A nanobody against dephospho-CoA kinase

The nanobody covered a surface of dephospho-CoA kinase, from the Patescibacteria group, where helices, short stretches of strand and loops met. This surface mixed small and nonpolar residues with serines and with charges of both signs. All structures and outcomes described here were computed predictions, not measurements.

Target sequence: MTAKNMIIGLTGKMAAGKGTVAGYLVEQGYVYHSLSDVLRGELERRGVPESIPNLIDVGNELRTIEGPGVLGKRILKMIQDADENKALADSIRHPAEIQALRHIQEFYLIGVDAPQAIRYKRMAARGRSGDEMTFDQFQENDNKQLKSDDPNSQQILDCLKQADYTIVNEGSLDELRQKIDSILKEMDRSAK

Starting nanobody: QVQLQESGGGLVQAGGSLRLSCAASERNIRLYDVGWFRQAPGREREFLAQIRGLSGSTYYAESVKDRTTISRDNAKNTVYLEMNNLNADDTGIYFCAAVRLDDDDDPGEYEYWGQGTQVTVSS

The two are predicted to dock like this:
Amino acid sequence: MTAKNMIIGLTGKMAAGKGTVAGYLVEQGYVYHSLSDVLRGELERRGVPESIPNLIDVGNELRTIEGPGVLGKRILKMIQDADENKALADSIRHPAEIQALRHIQEFYLIGVDAPQAIRYKRMAARGRSGDEMTFDQFQENDNKQLKSDDPNSQQILDCLKQADYTIVNEGSLDELRQKIDSILKEMDRSAK
Amino acid sequence: QVQLQESGGGLVQAGGSLRLSCAASERNIRLYDVGWFRQAPGREREFLAQIRGLSGSTYYAESVKDRTTISRDNAKNTVYLEMNNLNADDTGIYFCAAVRLDDDDDPGEYEYWGQGTQVTVSS
Repeated sequence: MTAKNMIIGLTGKMAAGKGTVAGYLVEQGYVYHSLSDVLRGELERRGVPESIPNLIDVGNELRTIEGPGVLGKRILKMIQDADENKALADSIRHPAEIQALRHIQEFYLIGVDAPQAIRYKRMAARGRSGDEMTFDQFQENDNKQLKSDDPNSQQILDCLKQADYTIVNEGSLDELRQKIDSILKEMDRSAK
Repeated sequence: QVQLQESGGGLVQAGGSLRLSCAASERNIRLYDVGWFRQAPGREREFLAQIRGLSGSTYYAESVKDRTTISRDNAKNTVYLEMNNLNADDTGIYFCAAVRLDDDDDPGEYEYWGQGTQVTVSS
């Protein structure tokens, strides 16, 4: 059964390499959807400029008003309406978004992780002229994204615990691609 | 690493338009977020527009959004910037830049920069 709809979800820690995983999956034929693009669409409808704080605020507002799974439900509907055979749901940050997506027949969640020190080095190596993030600043921002006391806010650590597969991205690009290939082969064997 | 080359600059009359190209090589530009910036002499570099690599979503600086369009041609591996109703304040060196984001809602810092192309708006 090679024509059934399959959705791969992505979640991950800051600077762990989730974008590289997403890019490789797109090369493998998955149609890209980002839960964050729902937020960008909402900001545009409201005439509000995009920024990280505004994206966070509108996401928390939508989860509070329409339920914590709202972004997962909206992405699932978009995928179903487009009748896509292979789709990627990027930027999953709340367990309820996972729950909304798992009601389909073929859904797998990939968590992308890497040691904090490696993730800091990746963030620091990106530096702009004159701007550098200290390890303490990185760690503070990282911790804010992993867990929140507000049940409707981002919950990356809880999402990672629910991943069907976890990639620890601590090596070369070739090693990362090999890990993705292995996961895709296991998913084919596990397909109902 | 992606390499970027801007083109399409030159002398433009006030009230005219520009269309700049950012040609990418060595890597597929779709895997990167690409931004356009400009810098007048003695001033700080100013963000103009961005196109997201995977989603294709676009963003514009408030000061130019009503007259600016960013677009991408994946087959040509090229990102374009169009700007209308130019005036003297638009004179400067225009740069394209690219970054691969680990999180798609992280604005990130651009890692790869072109050499820039001069735009001069006269009269």

Numbering is sequential along each chain and follows no antibody scheme. Residues belong to the binder unless marked as the target's. At the start, CDR1 and CDR2 lay against target G23, Y32 and D37, while an acidic stretch of CDR3 paired with target K18, R93 and R126. Each variant was made from the best design so far, called the baseline.

The first variant was S57W/Y110F. In CDR2, S57 had hydrogen-bonded to target D37, while Y110 in CDR3 had no stable contact. The variant showed a large gain in predicted affinity and became the baseline. W57 lay across target D37, R40 and G41, and F110 stayed uninvolved. Elsewhere, R30 reached target V26 and D105 paired with target R40. A glycine leaves room on a helix face, which probably suited the broad indole ring, although the two mutations were not tested separately.

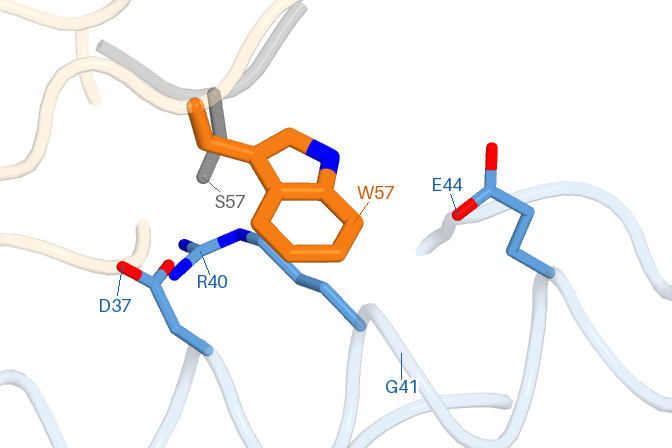
S57W beside target D37, R40, G41 and E44, with the old side chain gray, the new one orange and target residues blue. Each close-up shows one of several predicted models, with close polar atoms joined by dashes; the text goes by what most predictions agree on, which may be fewer bonds.

L101I/E109N altered CDR3, where L101 had grazed target G19 and E109 had rested on target R128. The pair was a predicted improvement and was carried forward. I101 settled against target G19, and N109 hydrogen-bonded to the backbone of target S129. Either the closer packing or the new bond could have helped.

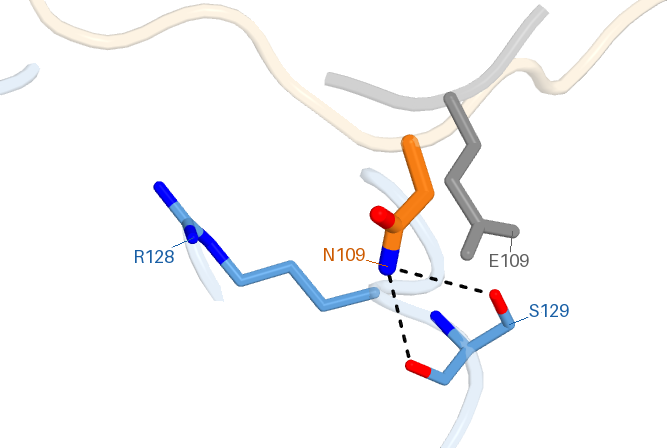
E109N with target R128 and S129.

In L31E/G108L, the CDR1 leucine had sat against target G23, and G108 had brushed target R126. These mutations greatly impaired predicted binding and were dropped. E31 lay near target E27, L108 found no lasting partner, and L54 lost target V26. Trading nonpolar packing for charge repulsion was a likely cost.

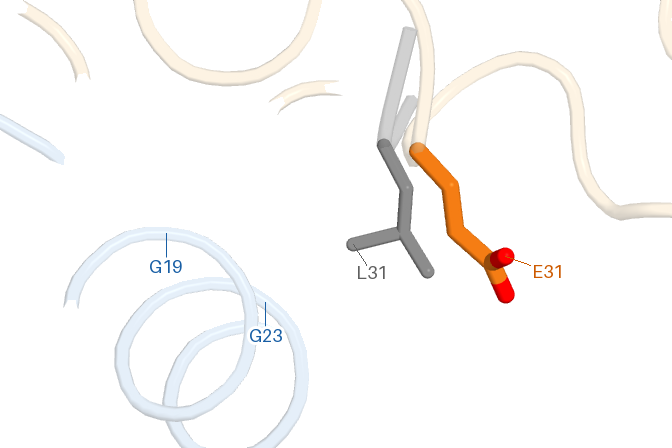
L31E with target G19 and G23.

Next came D105N/P107G. D105 had hydrogen-bonded to target S36 and formed salt bridges with target R40 and R93, while P107 had only skimmed target R126. Modelled binding was worse, so the baseline stood. N105 hydrogen-bonded to target S36 and R40, and G107 lightly touched target R128. A neutral amide cannot form salt bridges, which may explain the loss, though glycine could also have loosened the loop.

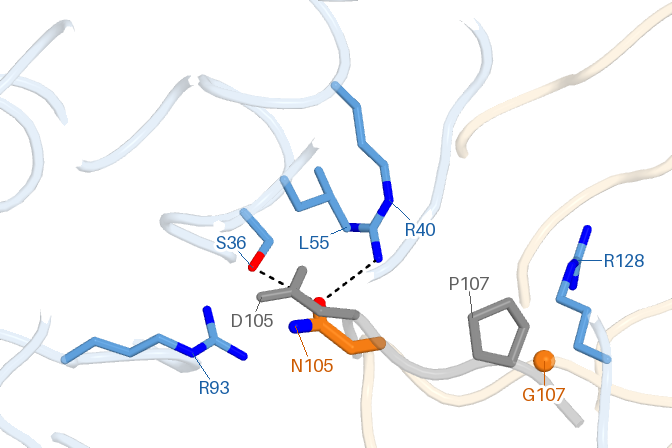
D105N/P107G with target S36, R40, L55, R93 and R128.

L54P/I101T replaced two nonpolar side chains. L54 in CDR2 had covered target A22, G23, V26 and Y32, and I101 had met target G19. The variant lost predicted affinity and was set aside. P54 retained only target Y32, and T101 scarcely reached target G19. The binder shifted, making some new contacts but breaking the backbone hydrogen bond between D102 and target G19. The smaller residues probably filled this surface less well.

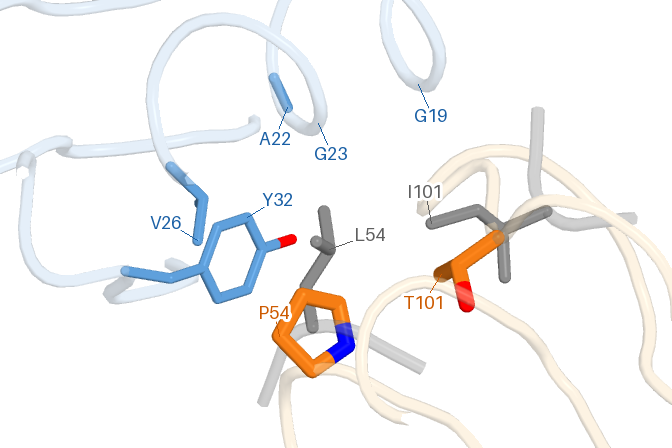
L54P/I101T with target G19, A22, G23, V26 and Y32.

D33N/Y59L/D102E spanned all three CDRs. D33 had no regular partner, Y59 had hydrogen-bonded to target R40 and E50, and D102 had held target G19 through its backbone and target R126 through a salt bridge. The prediction was essentially unchanged, and the baseline was retained. N33 and L59 made no stable contacts. E102 kept the backbone bond and still leaned on target R126, but the salt bridge passed to D106. That new pairing may have offset the lost bonds and the reduced packing by L31, L54 and I101.

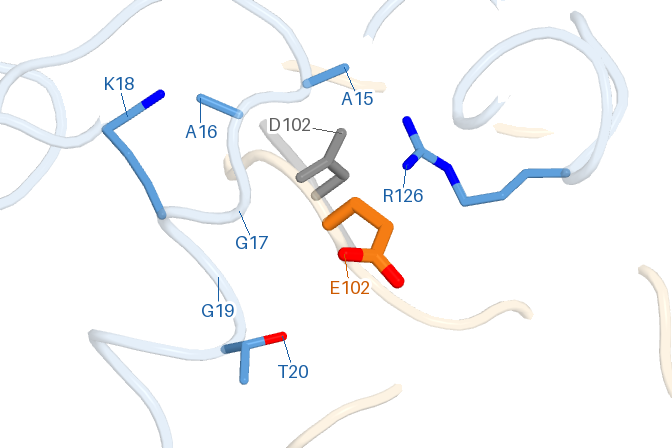
D102E with target A15, K18, G19, T20 and R126.

In W57S/R100E, the tryptophan had covered target D37, R40 and G41, and R100 in CDR3 had made a backbone hydrogen bond with target R126. The mutations sharply weakened predicted binding and were not kept. S57 recovered its bond to target D37, while E100 lost hold of the target. New salt bridges elsewhere did not compensate. The result fitted a need for the large ring, though the charge reversal may have contributed.

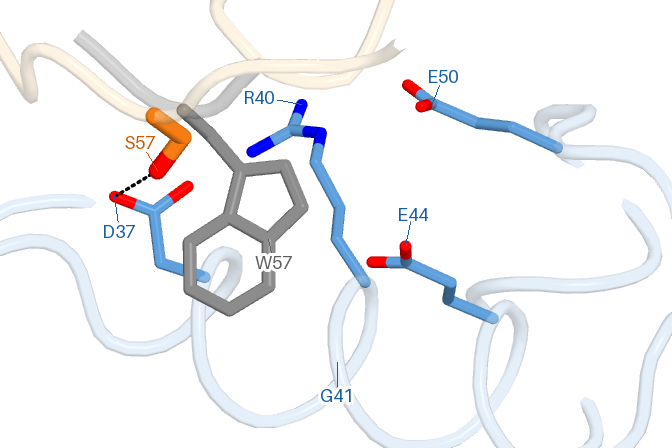
W57S with target D37, R40, G41, E44 and E50.

L54F/N109W enlarged the leucine that had lain on target A22, G23, V26 and Y32, and the asparagine that had bonded to target S129. Computed binding was far worse, leaving the baseline in place. F54 gained target G19 but lost target V26, and W109 exchanged the hydrogen bond for packing against target R126 and G127. W57 lost target D37 and I101 lost target G19, suggesting that the added bulk disturbed neighboring contacts.

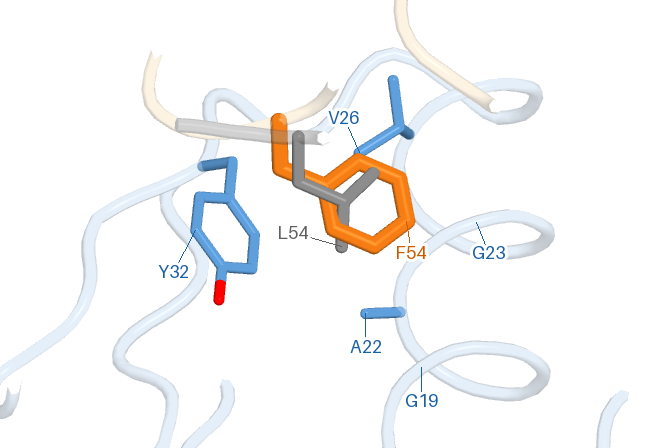
L54F with target G19, A22, G23, V26 and Y32.

R30V/R52E replaced two arginines. R30 in CDR1 had just reached target V26, and R52 in CDR2 had rested against target R40 despite their like charges. The variant suffered a large loss in predicted affinity and was discarded. It could not be placed reliably on the target, so no contacts explained the loss.

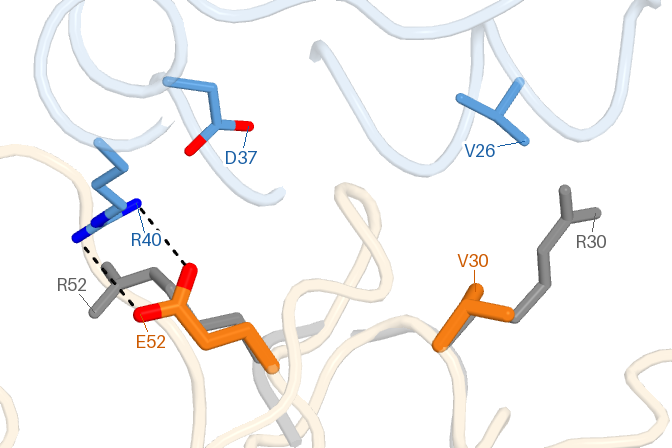
R30V/R52E with target V26, D37 and R40.

S55D/D104P followed. S55 in CDR2 had touched target Y32 and hydrogen-bonded to target D37, while D104 in CDR3 had bonded to target S34, S91 and R40. This was a steep predicted regression, and the baseline held. No dependable binding geometry emerged. D55 may have repelled target D37, while proline lacks both the carboxylate and the backbone NH of aspartate.

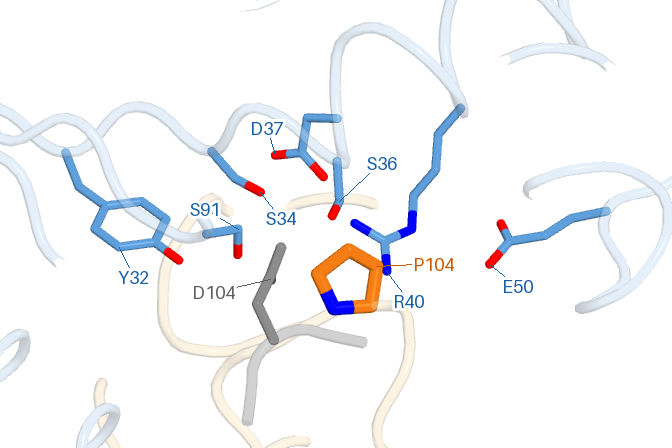
D104P, laid onto the earlier design's pose, with target Y32, S34, D37, R40 and S91.

L31A/S55D changed the leucine on target G23 and, again, the serine beside target Y32 and D37. The pair severely impaired predicted binding and was dropped. Its position on the target was also uncertain. The shared S55D was therefore suspect, although it was never tested alone.

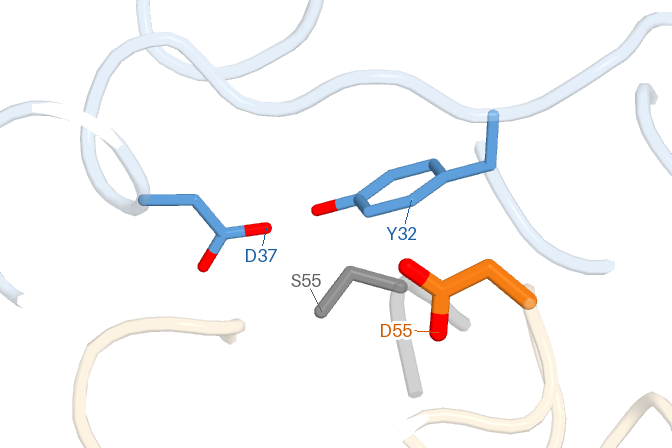
S55D with target Y32 and D37.

Y59L/D102E/G108P revisited the tyrosine bonded to target R40 and E50, the aspartate on target G19 and R126, and the glycine grazing target R126. Predicted binding was better, and this became the baseline. E102 kept the backbone bond and packing without the salt bridge, and neither L59 nor P108 engaged the target steadily. R52 paired with target E50 and P107 met target I52, while L54 and I101 lost some packing. Since Y59L/D102E had been neutral alongside D33N, proline may have helped by shaping CDR3.

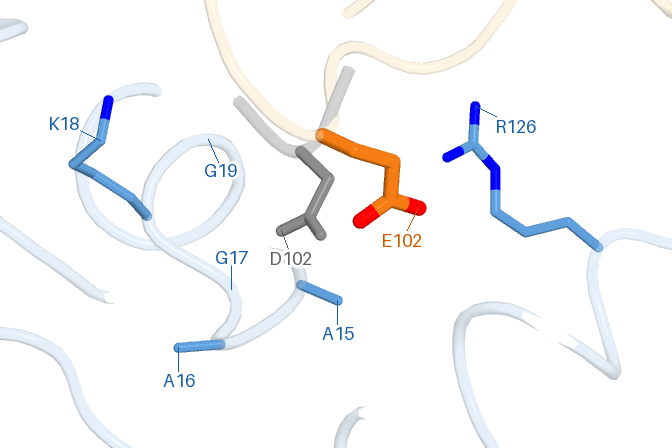
D102E with target A15, K18, G19 and R126.

W57S/L59Y/N109E restored three starting residues. W57 had spanned target D37, R40 and G41, L59 had been free, and N109 had by now rested on target R128. The variant showed a large drop in predicted affinity and was not adopted. S57 and Y59 only grazed target D37 and E44, respectively, whereas E109 engaged target R128 and S129. Losing the tryptophan again seemed the likeliest cause.

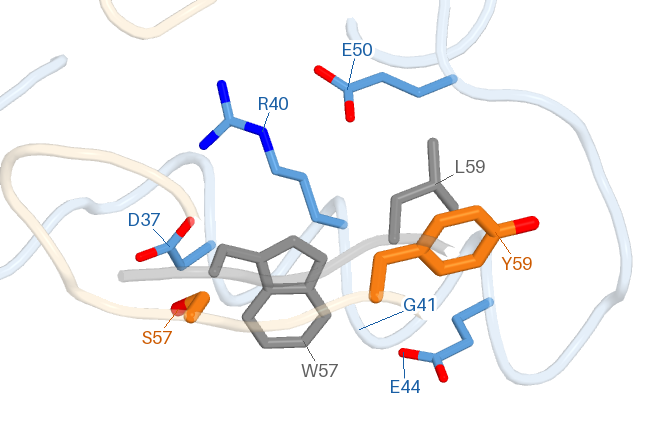
W57S/L59Y with target D37, R40, G41, E44 and E50.

D33N/V34T changed two CDR1 residues that had no persistent target contact. It was a predicted improvement on the baseline and was kept. Neither new residue engaged the target. L59 gained target E44 and D104 bonded to target S91, while R52 lost target E50 and W57 lost target G41. The contacts offered no clear explanation, so the effect was presumably indirect.

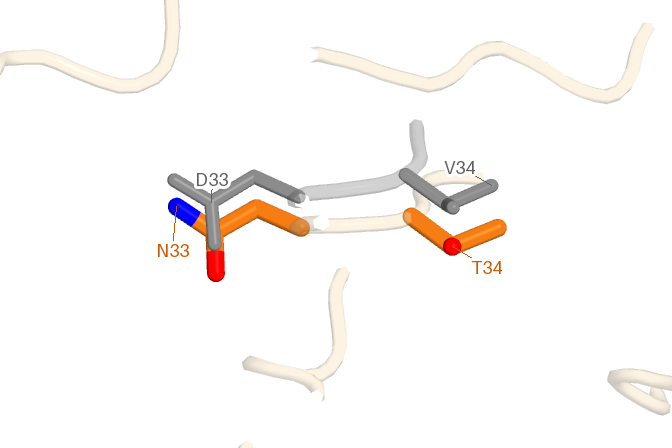
D33N/V34T, with no target residue close enough to draw.

D105G/D106Q removed two CDR3 charges. D105 had contacted target S36 and L55 and paired with target R93, and D106 had paired with target R126. Modelled binding was worse, and the baseline stayed. G105 made only glancing contacts, and Q106 lay against target I52. The missing salt bridges were the probable cost.

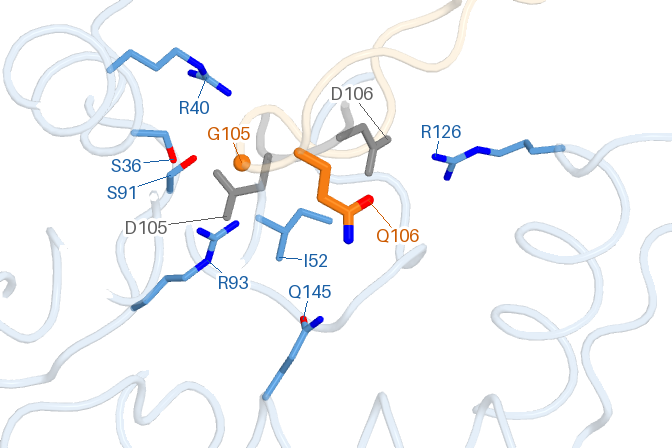
D105G/D106Q with target S36, R40, I52, S91, R93 and R126.

The best design overall carried D33N/V34T/S57W/Y59L/L101I/D102E/G108P/E109N/Y110F. It was predicted to bind far better than the start, with a confidently modelled interface.

Final sequence: QVQLQESGGGLVQAGGSLRLSCAASERNIRLYNTGWFRQAPGREREFLAQIRGLSGWTLYAESVKDRTTISRDNAKNTVYLEMNNLNADDTGIYFCAAVRIEDDDDPPNFEYWGQGTQVTVSS

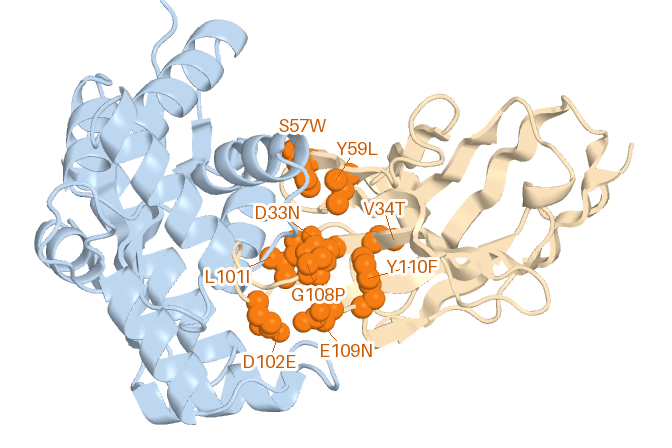
The final complex, with the target pale blue, the binder pale orange and side chains that differ from the start as orange spheres.

Taken together, the predictions favored tryptophan at 57 against target D37 and R40, leucines at 31 and 54 on the patch around target G23, V26 and Y32, and a small, neutral hydrogen-bonding residue at 55. In CDR3 they favored aspartates at 103 to 106, facing target K18, R40, R93 and R126, and a backbone bond from position 102 to target G19. Position 59 tolerated losing its hydrogen bonds. Because mutations always came in groups, the cautions remain inferences. The predictions argued against acidic residues at 31, 52 and 55, proline or an aromatic ring at 54, a small residue at 57, and removing the charge at 104 or 105.